The target is 5-methylcytosine-specific restriction enzyme A from Bacillota, possibly a single domain of it: MPNKDDFLKEIQKLLNGAKSKGASYIDINSGEVHRSLGGYPGKKHAMPSCCDAMYELMKDNDEIISAPQSGKGASLTIRYYI

The starting nanobody, numbered sequentially along its chain, is: EVQLVESGGGLVQPGGSLRLSCAASGYTSSIIFMGWYRQAPGKGREFVAAIVGPSYITYADSVKGRFTISRDNSKNTVYLQMNSLRAEDTAVYYCAAFTRANLSTFYWGQGTQVTVSS

This is the structural model for those sequences.
């Protein structure tokens, strides 16, 4: 099961990849991130940790594109500006 | 540490309106989620509305179109404008928040009673 540090590393990797391609932003979805590292979907998952990593890396000018009612769930999508 | 204080609850007739306020104090610049939950007698606490990040707003289906969440210029206070109130809206309304600085802690206010009765 991935932990928060694993999610932080994956998100940072995605951000660095977008920067190297010259993108002005990247939209990252929590469900896709967790799925890519494994353990989701499933009975036990670490979606709150994935969302916590996404919020931790969010800067003041970044945007919430969608969010679940709890604020932490598979529909969380953040637009990170590069 | 964030402290949340609700106000604005009261007794109102069906079809009436109330405006709830939630004032946040302490380390408020890191608030990333701020919103409202409610708990009716004998029921669990349920989501009502929230602001996530700078401007993303979400509502429970049961209140959509009747309730409006908003935030003041300082972003330290959120409001819940409740219109077209119904008996089933009767509950204790709680303000809730989490911060970027402490993502593992969901902060709660003490609640404010809303009663919709003729």
């Amino acid at each position: 099961m991935p932990n928060k540090d694993d999610f932080l590393k994956e998100i940072q990797k995605l951000l660095n990849g977008a920067k190297s391609k010259g993108a002005s932003y990247i939209d990252i979805n929590s469900g896709e991130v967790h799925r890519s590292l494994g353990g989701y979907p499933g009975k036990k998952h670490a979606m709150p940790s994935c969302c916590d990593a996404m919020y931790e890396l969010m800067k003041d000018n970044d945007e919430i594109i969608s969010a679940p009612q709890s604020g932490k769930g598979a529909s969380l999508t953040i637009r990170y500006y590069i | 540490e964030v402290q949340l204080v609700e106000s604005g609850g009261g007794l109102v007739q069906p079809g009436g309106s109330l405006r709830l306020s939630c004032a946040a104090s302490g380390y408020t610049s890191s608030i990333i989620f701020m919103g409202w939950y409610r708990q009716a007698p004998g029921k669990g606490r349920e989501f009502v509305a929230a602001i996530v990040g700078p401007s993303y707003i979400t509502y429970a289906d049961s209140v959509k179109g009747r309730f409006t969440i908003s935030r003041d210029n300082s972003k330290n206070t959120v409001y819940l404008q409740m219109n077209s109130l119904r008996a089933e809206d009767t509950a204790v309304y709680y303000c809730a928040a989490f911060t970027r600085a402490n993502l593992s802690t969901f902060y709660w206010g003490q609640g404010t009673q809303v009663t919709v009765s003729s």

Every structure and outcome here comes from prediction, and no binding has been measured.

What does L103Y do in the nanobody's CDR3? The variant ranks far worse than its parent, the starting design. Leu103 packs against the target's helical residues Asp52, Tyr55 and Glu56, and its backbone hydrogen-bonds to target Lys72. With tyrosine there is no reliable model of the complex, so the cause is uncertain, though the longer, stiffer side chain may suit this surface less well.

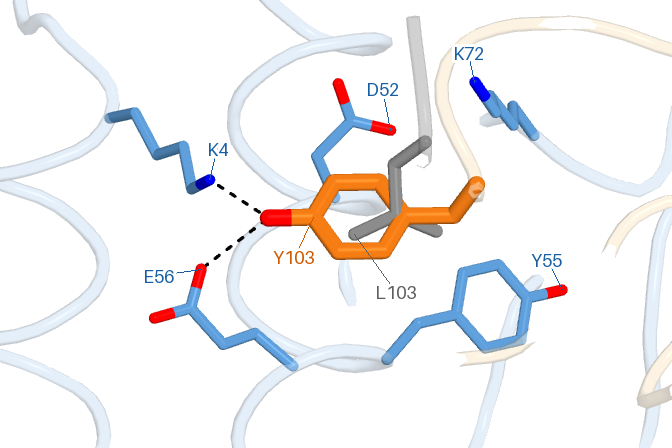
L103Y is shown with target Asp52, Tyr55, Glu56 and Lys72, with the old side chain in gray, the new one in orange and target residues in blue. The close-ups each come from a single predicted structure, whose polar contacts are dashed; some don't hold up in repeat predictions, and the text doesn't count them.

How does V52E+Y59V+F98Q fare, with two mutations in CDR2 and one in CDR3? It scores far below the parent and yields no trustworthy pose. In the parent, Val52 touches target Tyr55, Ile64 and Ala67, Phe98 lies against target Tyr55, Gly71 and Lys72, and the Tyr59 backbone hydrogen-bonds to target Gln69. Putting a charge and an amide into largely nonpolar contacts is plausibly costly, but the three mutations cannot be judged separately.

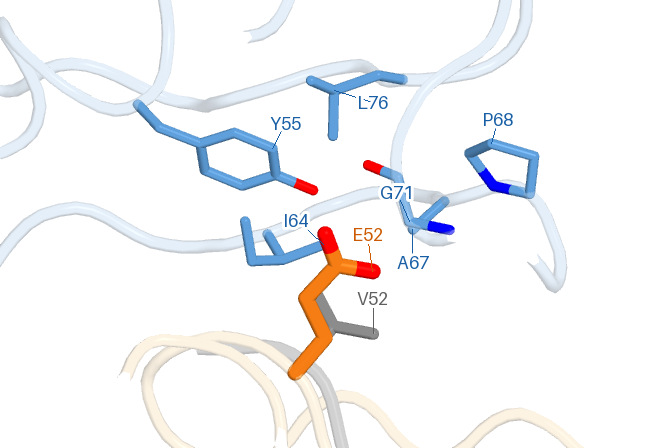
V52E is overlaid on the parent's pose, with target Tyr55, Ile64, Ala67 and Gly71.

Does T58S in CDR2 make a difference? The variant ranks about level with the parent, which is kept. Thr58 only grazes target Gln69, and serine, a methyl group smaller, makes no lasting contact. The backbone hydrogen bond from binder Tyr59 to Gln69 also disappears, suggesting that little depends on it.

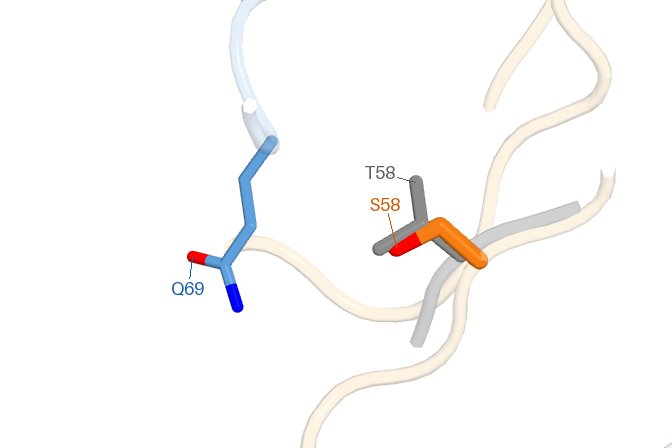
T58S is shown with target Gln69.

What happens with Y56V, also in CDR2? It ranks worse than the parent. Tyr56 lies along target Ile64, Ile65, Ser66 and Ala67, a strand and the start of a loop, whereas valine reaches only Ile64. Binder Val52 also loses touch with target Tyr55. A broad ring probably covers this extended stretch in a way that a short, branched side chain cannot.

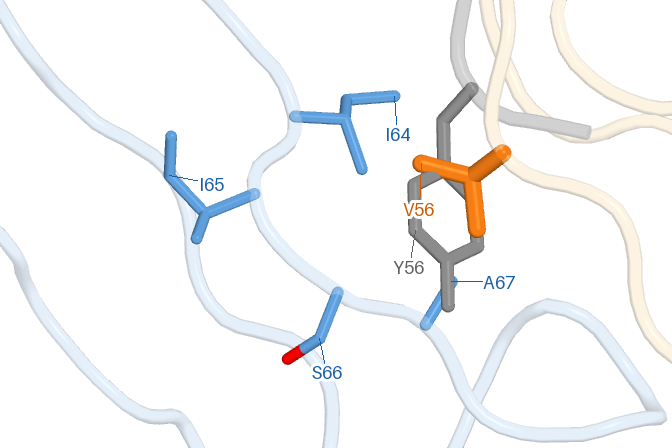
Y56V is shown with target Ile64, Ile65, Ser66 and Ala67.

What comes of M34I+P54R+R100K, one mutation in each CDR? This variant scores far above the parent and takes its place. In CDR2, Pro54 only brushes target Met58 and Asp62, while Arg54 hydrogen-bonds to the backbone of target Asp60. In CDR3, Arg100 forms a salt bridge with Asp60, while Lys100 instead packs on target Glu56 and hydrogen-bonds to the Met58 backbone. Neither residue at CDR1 position 34 holds a contact, and binder Val52 slips off target Tyr55.

Two long, positive side chains may suit this acidic region and its exposed backbone carbonyls. No mutation is tested alone, however, so the credit belongs to the set.

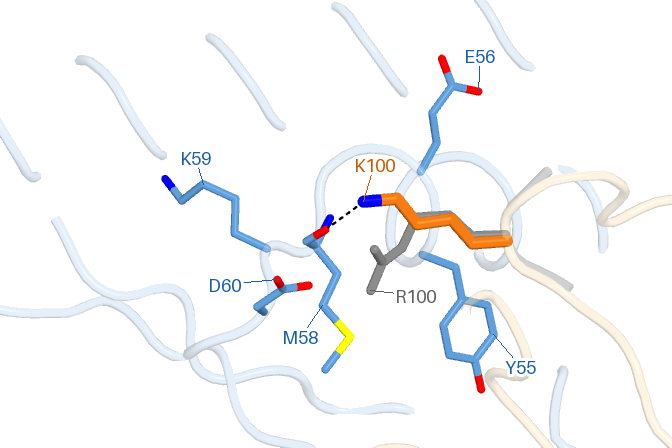
R100K is shown with target Glu56, Met58 and Asp60.

How does F98L in CDR3 compare with this parent? It ranks far worse. Phe98 spans target Tyr55, Gly71 and Lys72, but leucine keeps only Lys72, and binder Phe33 loses target Ser70. Binder Tyr37 gains a hydrogen bond to the target Gln69 backbone and binder Arg54 now touches target Asn61, without making up the difference. Being hydrophobic is apparently not enough here, and the phenyl ring's size and flat shape seem to matter.

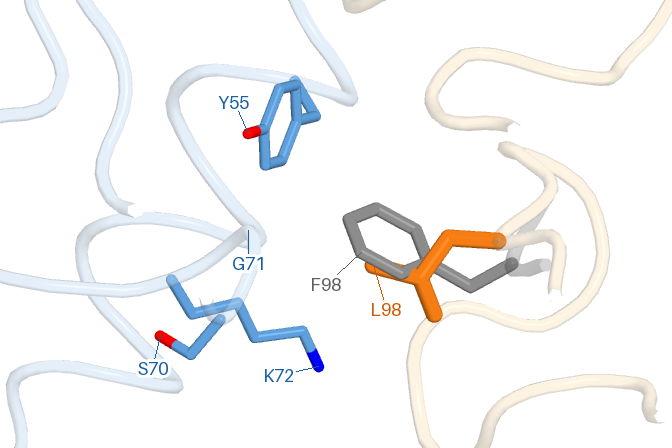
F98L is shown with target Tyr55, Gly71 and Lys72.

What is the effect of F33L+Y56R+L103D, spread across the three CDRs? The variant scores far below the parent, and its pose is too uncertain to interpret. It removes the Phe33 ring from target Ser70 and Gly71, the Tyr56 ring from the target strand, and Leu103 from the target helix. An aspartate near target Asp52 and Glu56 could be repelled, although any of the three mutations might be responsible.

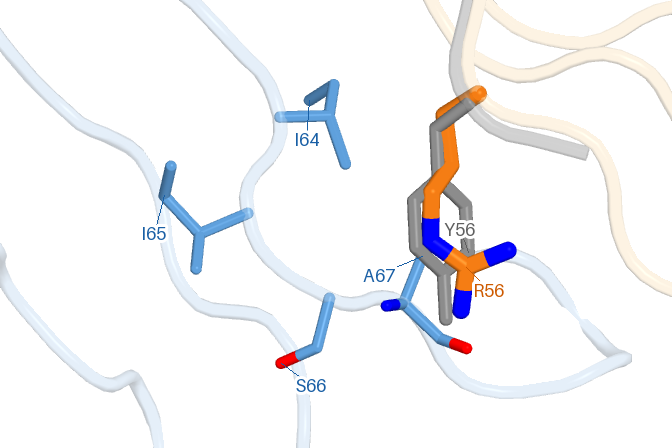
Y56R is superposed on the parent's pose, with target Ile64, Ile65, Ser66 and Ala67.

Does F106H, late in CDR3, change anything? The ranking is essentially unchanged, and the parent stays. Neither phenylalanine nor the more polar histidine holds a steady contact with the target, which probably explains the indifference.

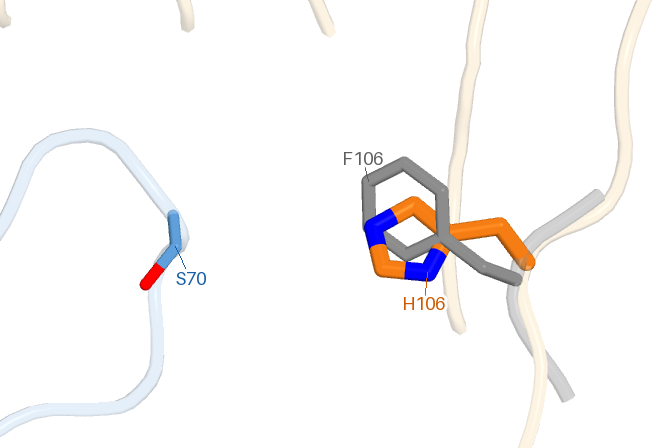
F106H is shown with target Ser70.

What does G53W do in CDR2? It ranks better and becomes the parent. Gly53 scarcely reaches target Ile64, whereas tryptophan packs against Met58 and Ile64 and hydrogen-bonds to the Asp62 backbone. Its indole offers a broad nonpolar face and an NH donor, which seems a good match for this patch. Its neighbors gain as well: binder Arg54 forms a salt bridge with target Asp60, and binder Tyr56 hydrogen-bonds to the backbone of target Ala67.

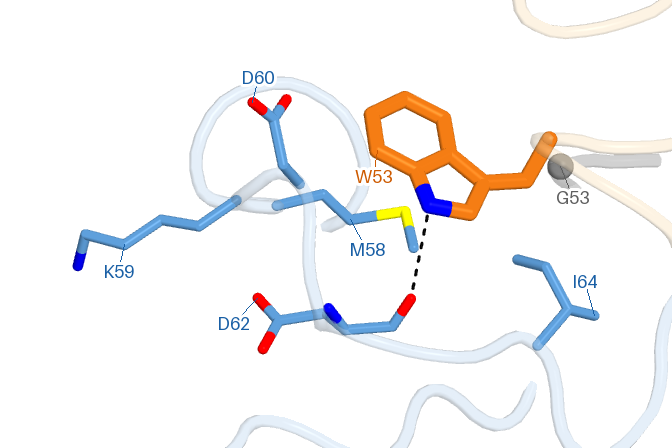
G53W is shown with target Met58, Asp60, Asp62 and Ile64.

Where does Y59F+F98W+L103Y land, with one mutation in CDR2 and two in CDR3? It falls far below the parent. Phe59 makes a backbone hydrogen bond to target Gln69, which Tyr59 only grazes, and Trp98 touches the same three target residues as Phe98. Tyr103 keeps the leucine's contacts and adds packing and a hydrogen bond with target Glu56. Meanwhile, binder Val52 loses target Ala67, and binder Lys100 loses a hydrogen bond to the Glu56 backbone.

These contacts do not readily explain so large a drop. L103Y is a suspect because it also ranks far worse alone, but the other two mutations are not cleared.

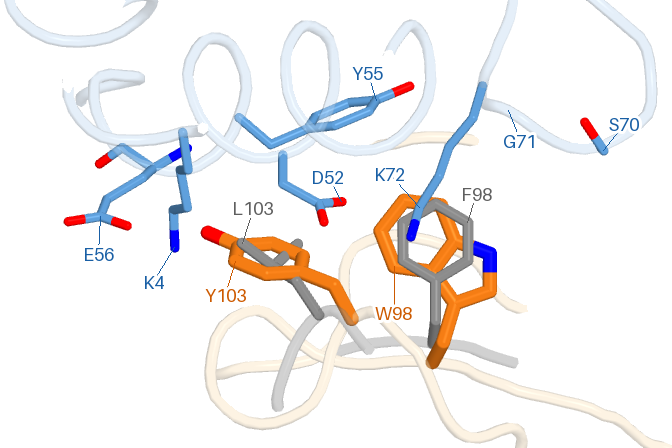
L103Y and F98W are shown with target Asp52, Tyr55, Glu56, Gly71 and Lys72.

What follows from F33Y in CDR1? The variant scores above the parent and is carried forward. Tyrosine preserves the phenylalanine's packing on target Ser70 and Gly71, extends it to Gln69, and hydrogen-bonds to the Gln69 backbone. The likely advantage is that the ring stays against the loop while the added hydroxyl finds a polar partner.

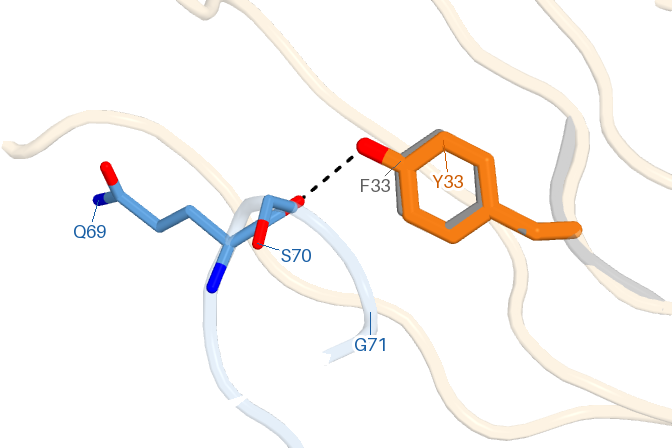
F33Y is shown with target Gln69, Ser70 and Gly71.

How about I32A, next door in CDR1? It ranks about the same, so Ile32 is retained. Isoleucine packs on target Tyr55, which the much smaller alanine hardly reaches. The contact appears dispensable, perhaps because binder Val52, Phe98 and Leu103 also surround that tyrosine.

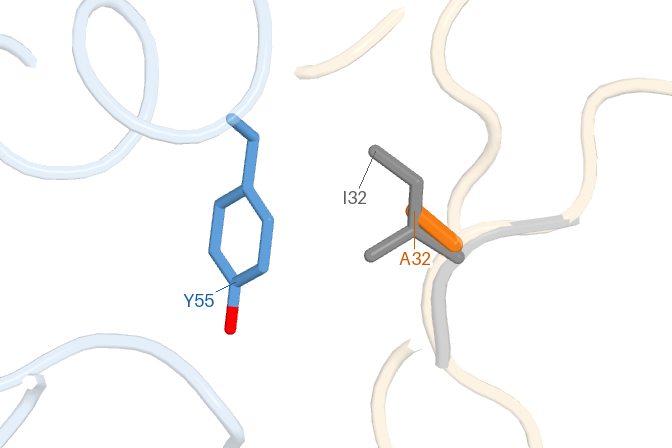
I32A is shown with target Tyr55.

What does F106A do to CDR3? The variant scores on a par with the parent and is not adopted. Here Phe106 just brushes target Ser70, and alanine has no steady contact. Together with the histidine variant, this suggests that the ring adds little to the interface.

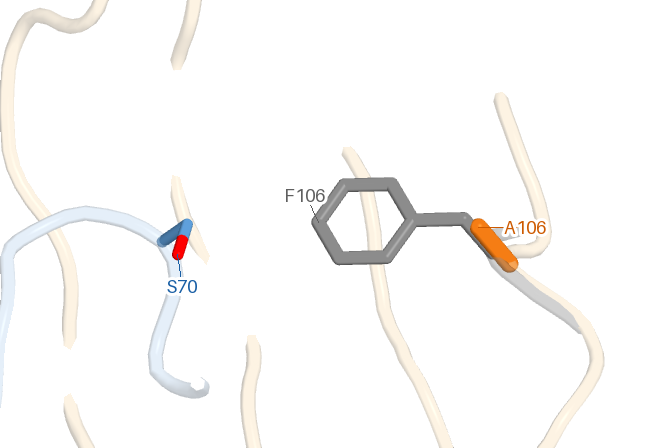
F106A is shown with target Ser70.

Does the extra carbon of V52I matter in CDR2? The ranking hardly moves, and valine stays. Isoleucine keeps the contacts with target Tyr55 and Ile64 but drops Ala67, while binder Tyr56 loses target Ile65. The site seems to accept either branched hydrophobic residue, with no benefit from added bulk.

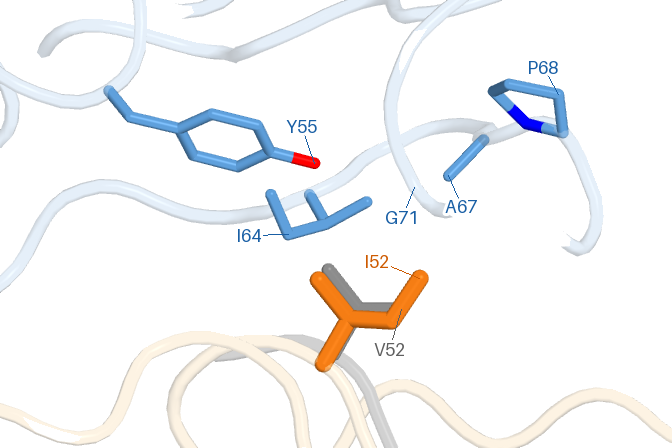
V52I is shown with target Tyr55, Ile64 and Ala67.

How does Y33S+R54Q+L103R perform, changing all three CDRs? It ranks far worse than the parent. Ser33 hydrogen-bonds to the target Ser70 backbone but gives up the tyrosine's packing and its bond to Gln69. Gln54 trades the salt bridge with target Asp60 for a hydrogen bond to its backbone. Arg103 only skims target Asp52, losing the leucine's packing and the bond to target Lys72.

Elsewhere, binder Val52 shifts from target Ala67 to Gly71, Tyr56 loses target Ile65, and Lys100 loses its bond to target Glu56. The damage cannot be pinned on one mutation, but a positive charge at position 103 does not rescue this variant, despite the acidic residues on the target helix.

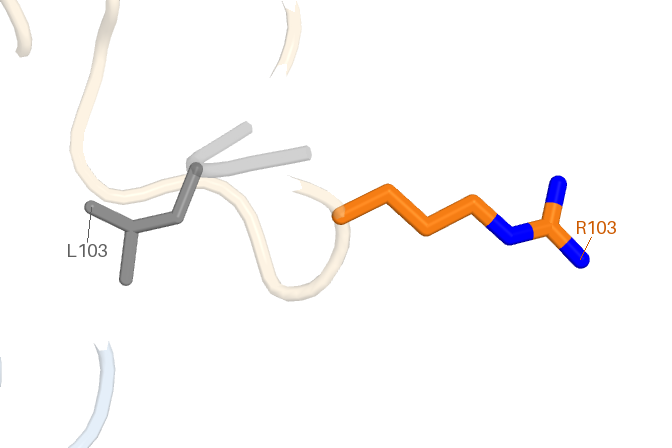
L103R is shown with the parent overlaid on the variant's pose, and no target residue is near enough to be drawn.

What is the result of Y59L in CDR2? It scores level with the parent, which remains in place. Both side chains make only glancing contact with target Gln69, so an aromatic ring seems unnecessary at this edge of the interface.

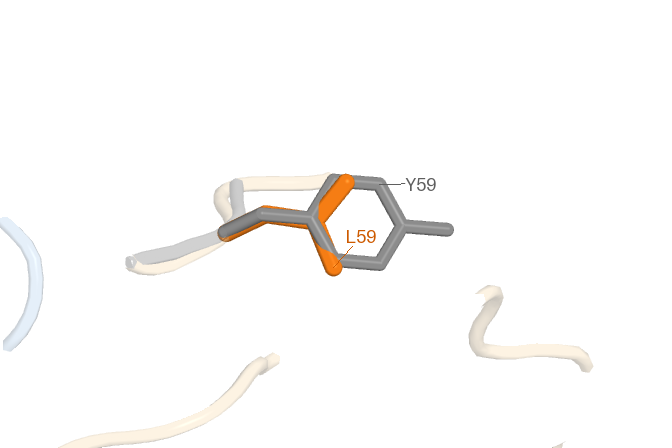
Y59L is shown with no target residue close enough to be drawn.

What does A50S+R54S+Y56N do, all within CDR2? The variant ranks worse than the parent. Ser50 grazes target Gln69 just as alanine does, while Ser54 has no lasting contact in place of the salt bridge to target Asp60. Asn56 touches only target Ile64, giving up Ile65, Ser66, Ala67 and the hydrogen bond to the Ala67 backbone. Binder Val52 also loses Ala67. The shrunken contact at position 56 echoes Y56V, though the missing salt bridge may contribute too.

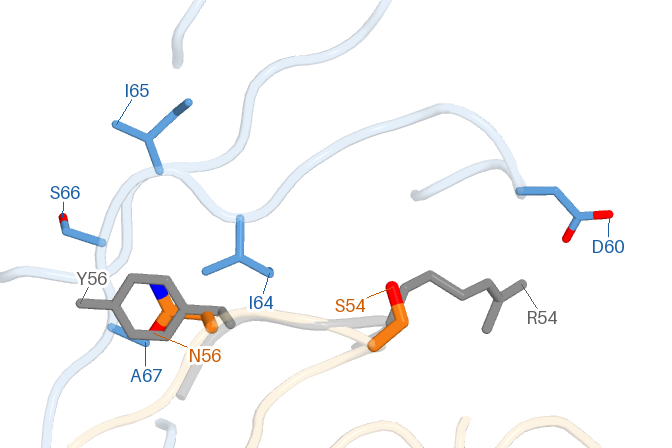
Y56N and R54S are shown with target Asp60, Ile64, Ile65, Ser66 and Ala67.

The best design overall carries F33Y+M34I+G53W+P54R+R100K, ranks far better than the start and has a confidently predicted interface: EVQLVESGGGLVQPGGSLRLSCAASGYTSSIIYIGWYRQAPGKGREFVAAIVWRSYITYADSVKGRFTISRDNSKNTVYLQMNSLRAEDTAVYYCAAFTKANLSTFYWGQGTQVTVSS

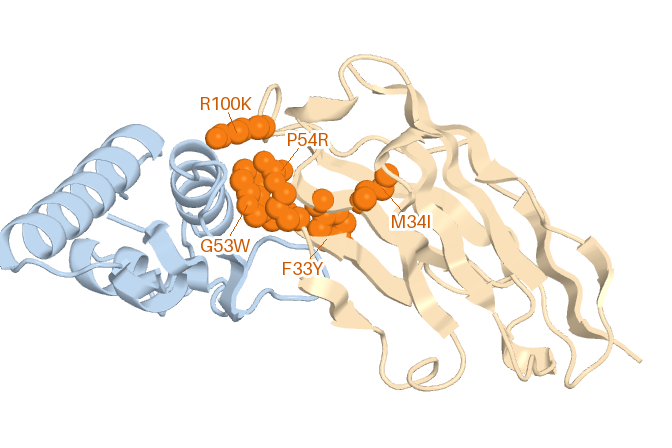
The final complex is shown with the target in pale blue, the binder in pale orange and side chains that differ from the start as orange spheres.

For this target, the predictions favor aromatic side chains at four binder positions. Tyr33 covers the target loop from Gln69 to Gly71, Trp53 sits on target Met58 and Ile64, and Tyr56 runs along target Ile64 to Ala67, each also hydrogen-bonding to the target backbone. Phe98 links target Tyr55 with Gly71 and Lys72.

They also favor leucine at binder position 103 against the target helix, and valine or isoleucine at 52. Positively charged Arg54 and Lys100 suit the acidic stretch from target Glu56 to Asp60, although the evidence for them comes only from combined mutations. Framework Phe47 packs on target Gln69 but is untested, while binder positions 32, 58, 59 and 106 tolerate the single substitutions tried.

The predictions argue against replacing Phe98 or Leu103, since every variant that does so ranks far worse, and against giving up the ring at position 56. They also discourage combinations that put small or charged residues in place of the main packing side chains. The gains come with that core intact and with new packing or hydrogen bonds beside it.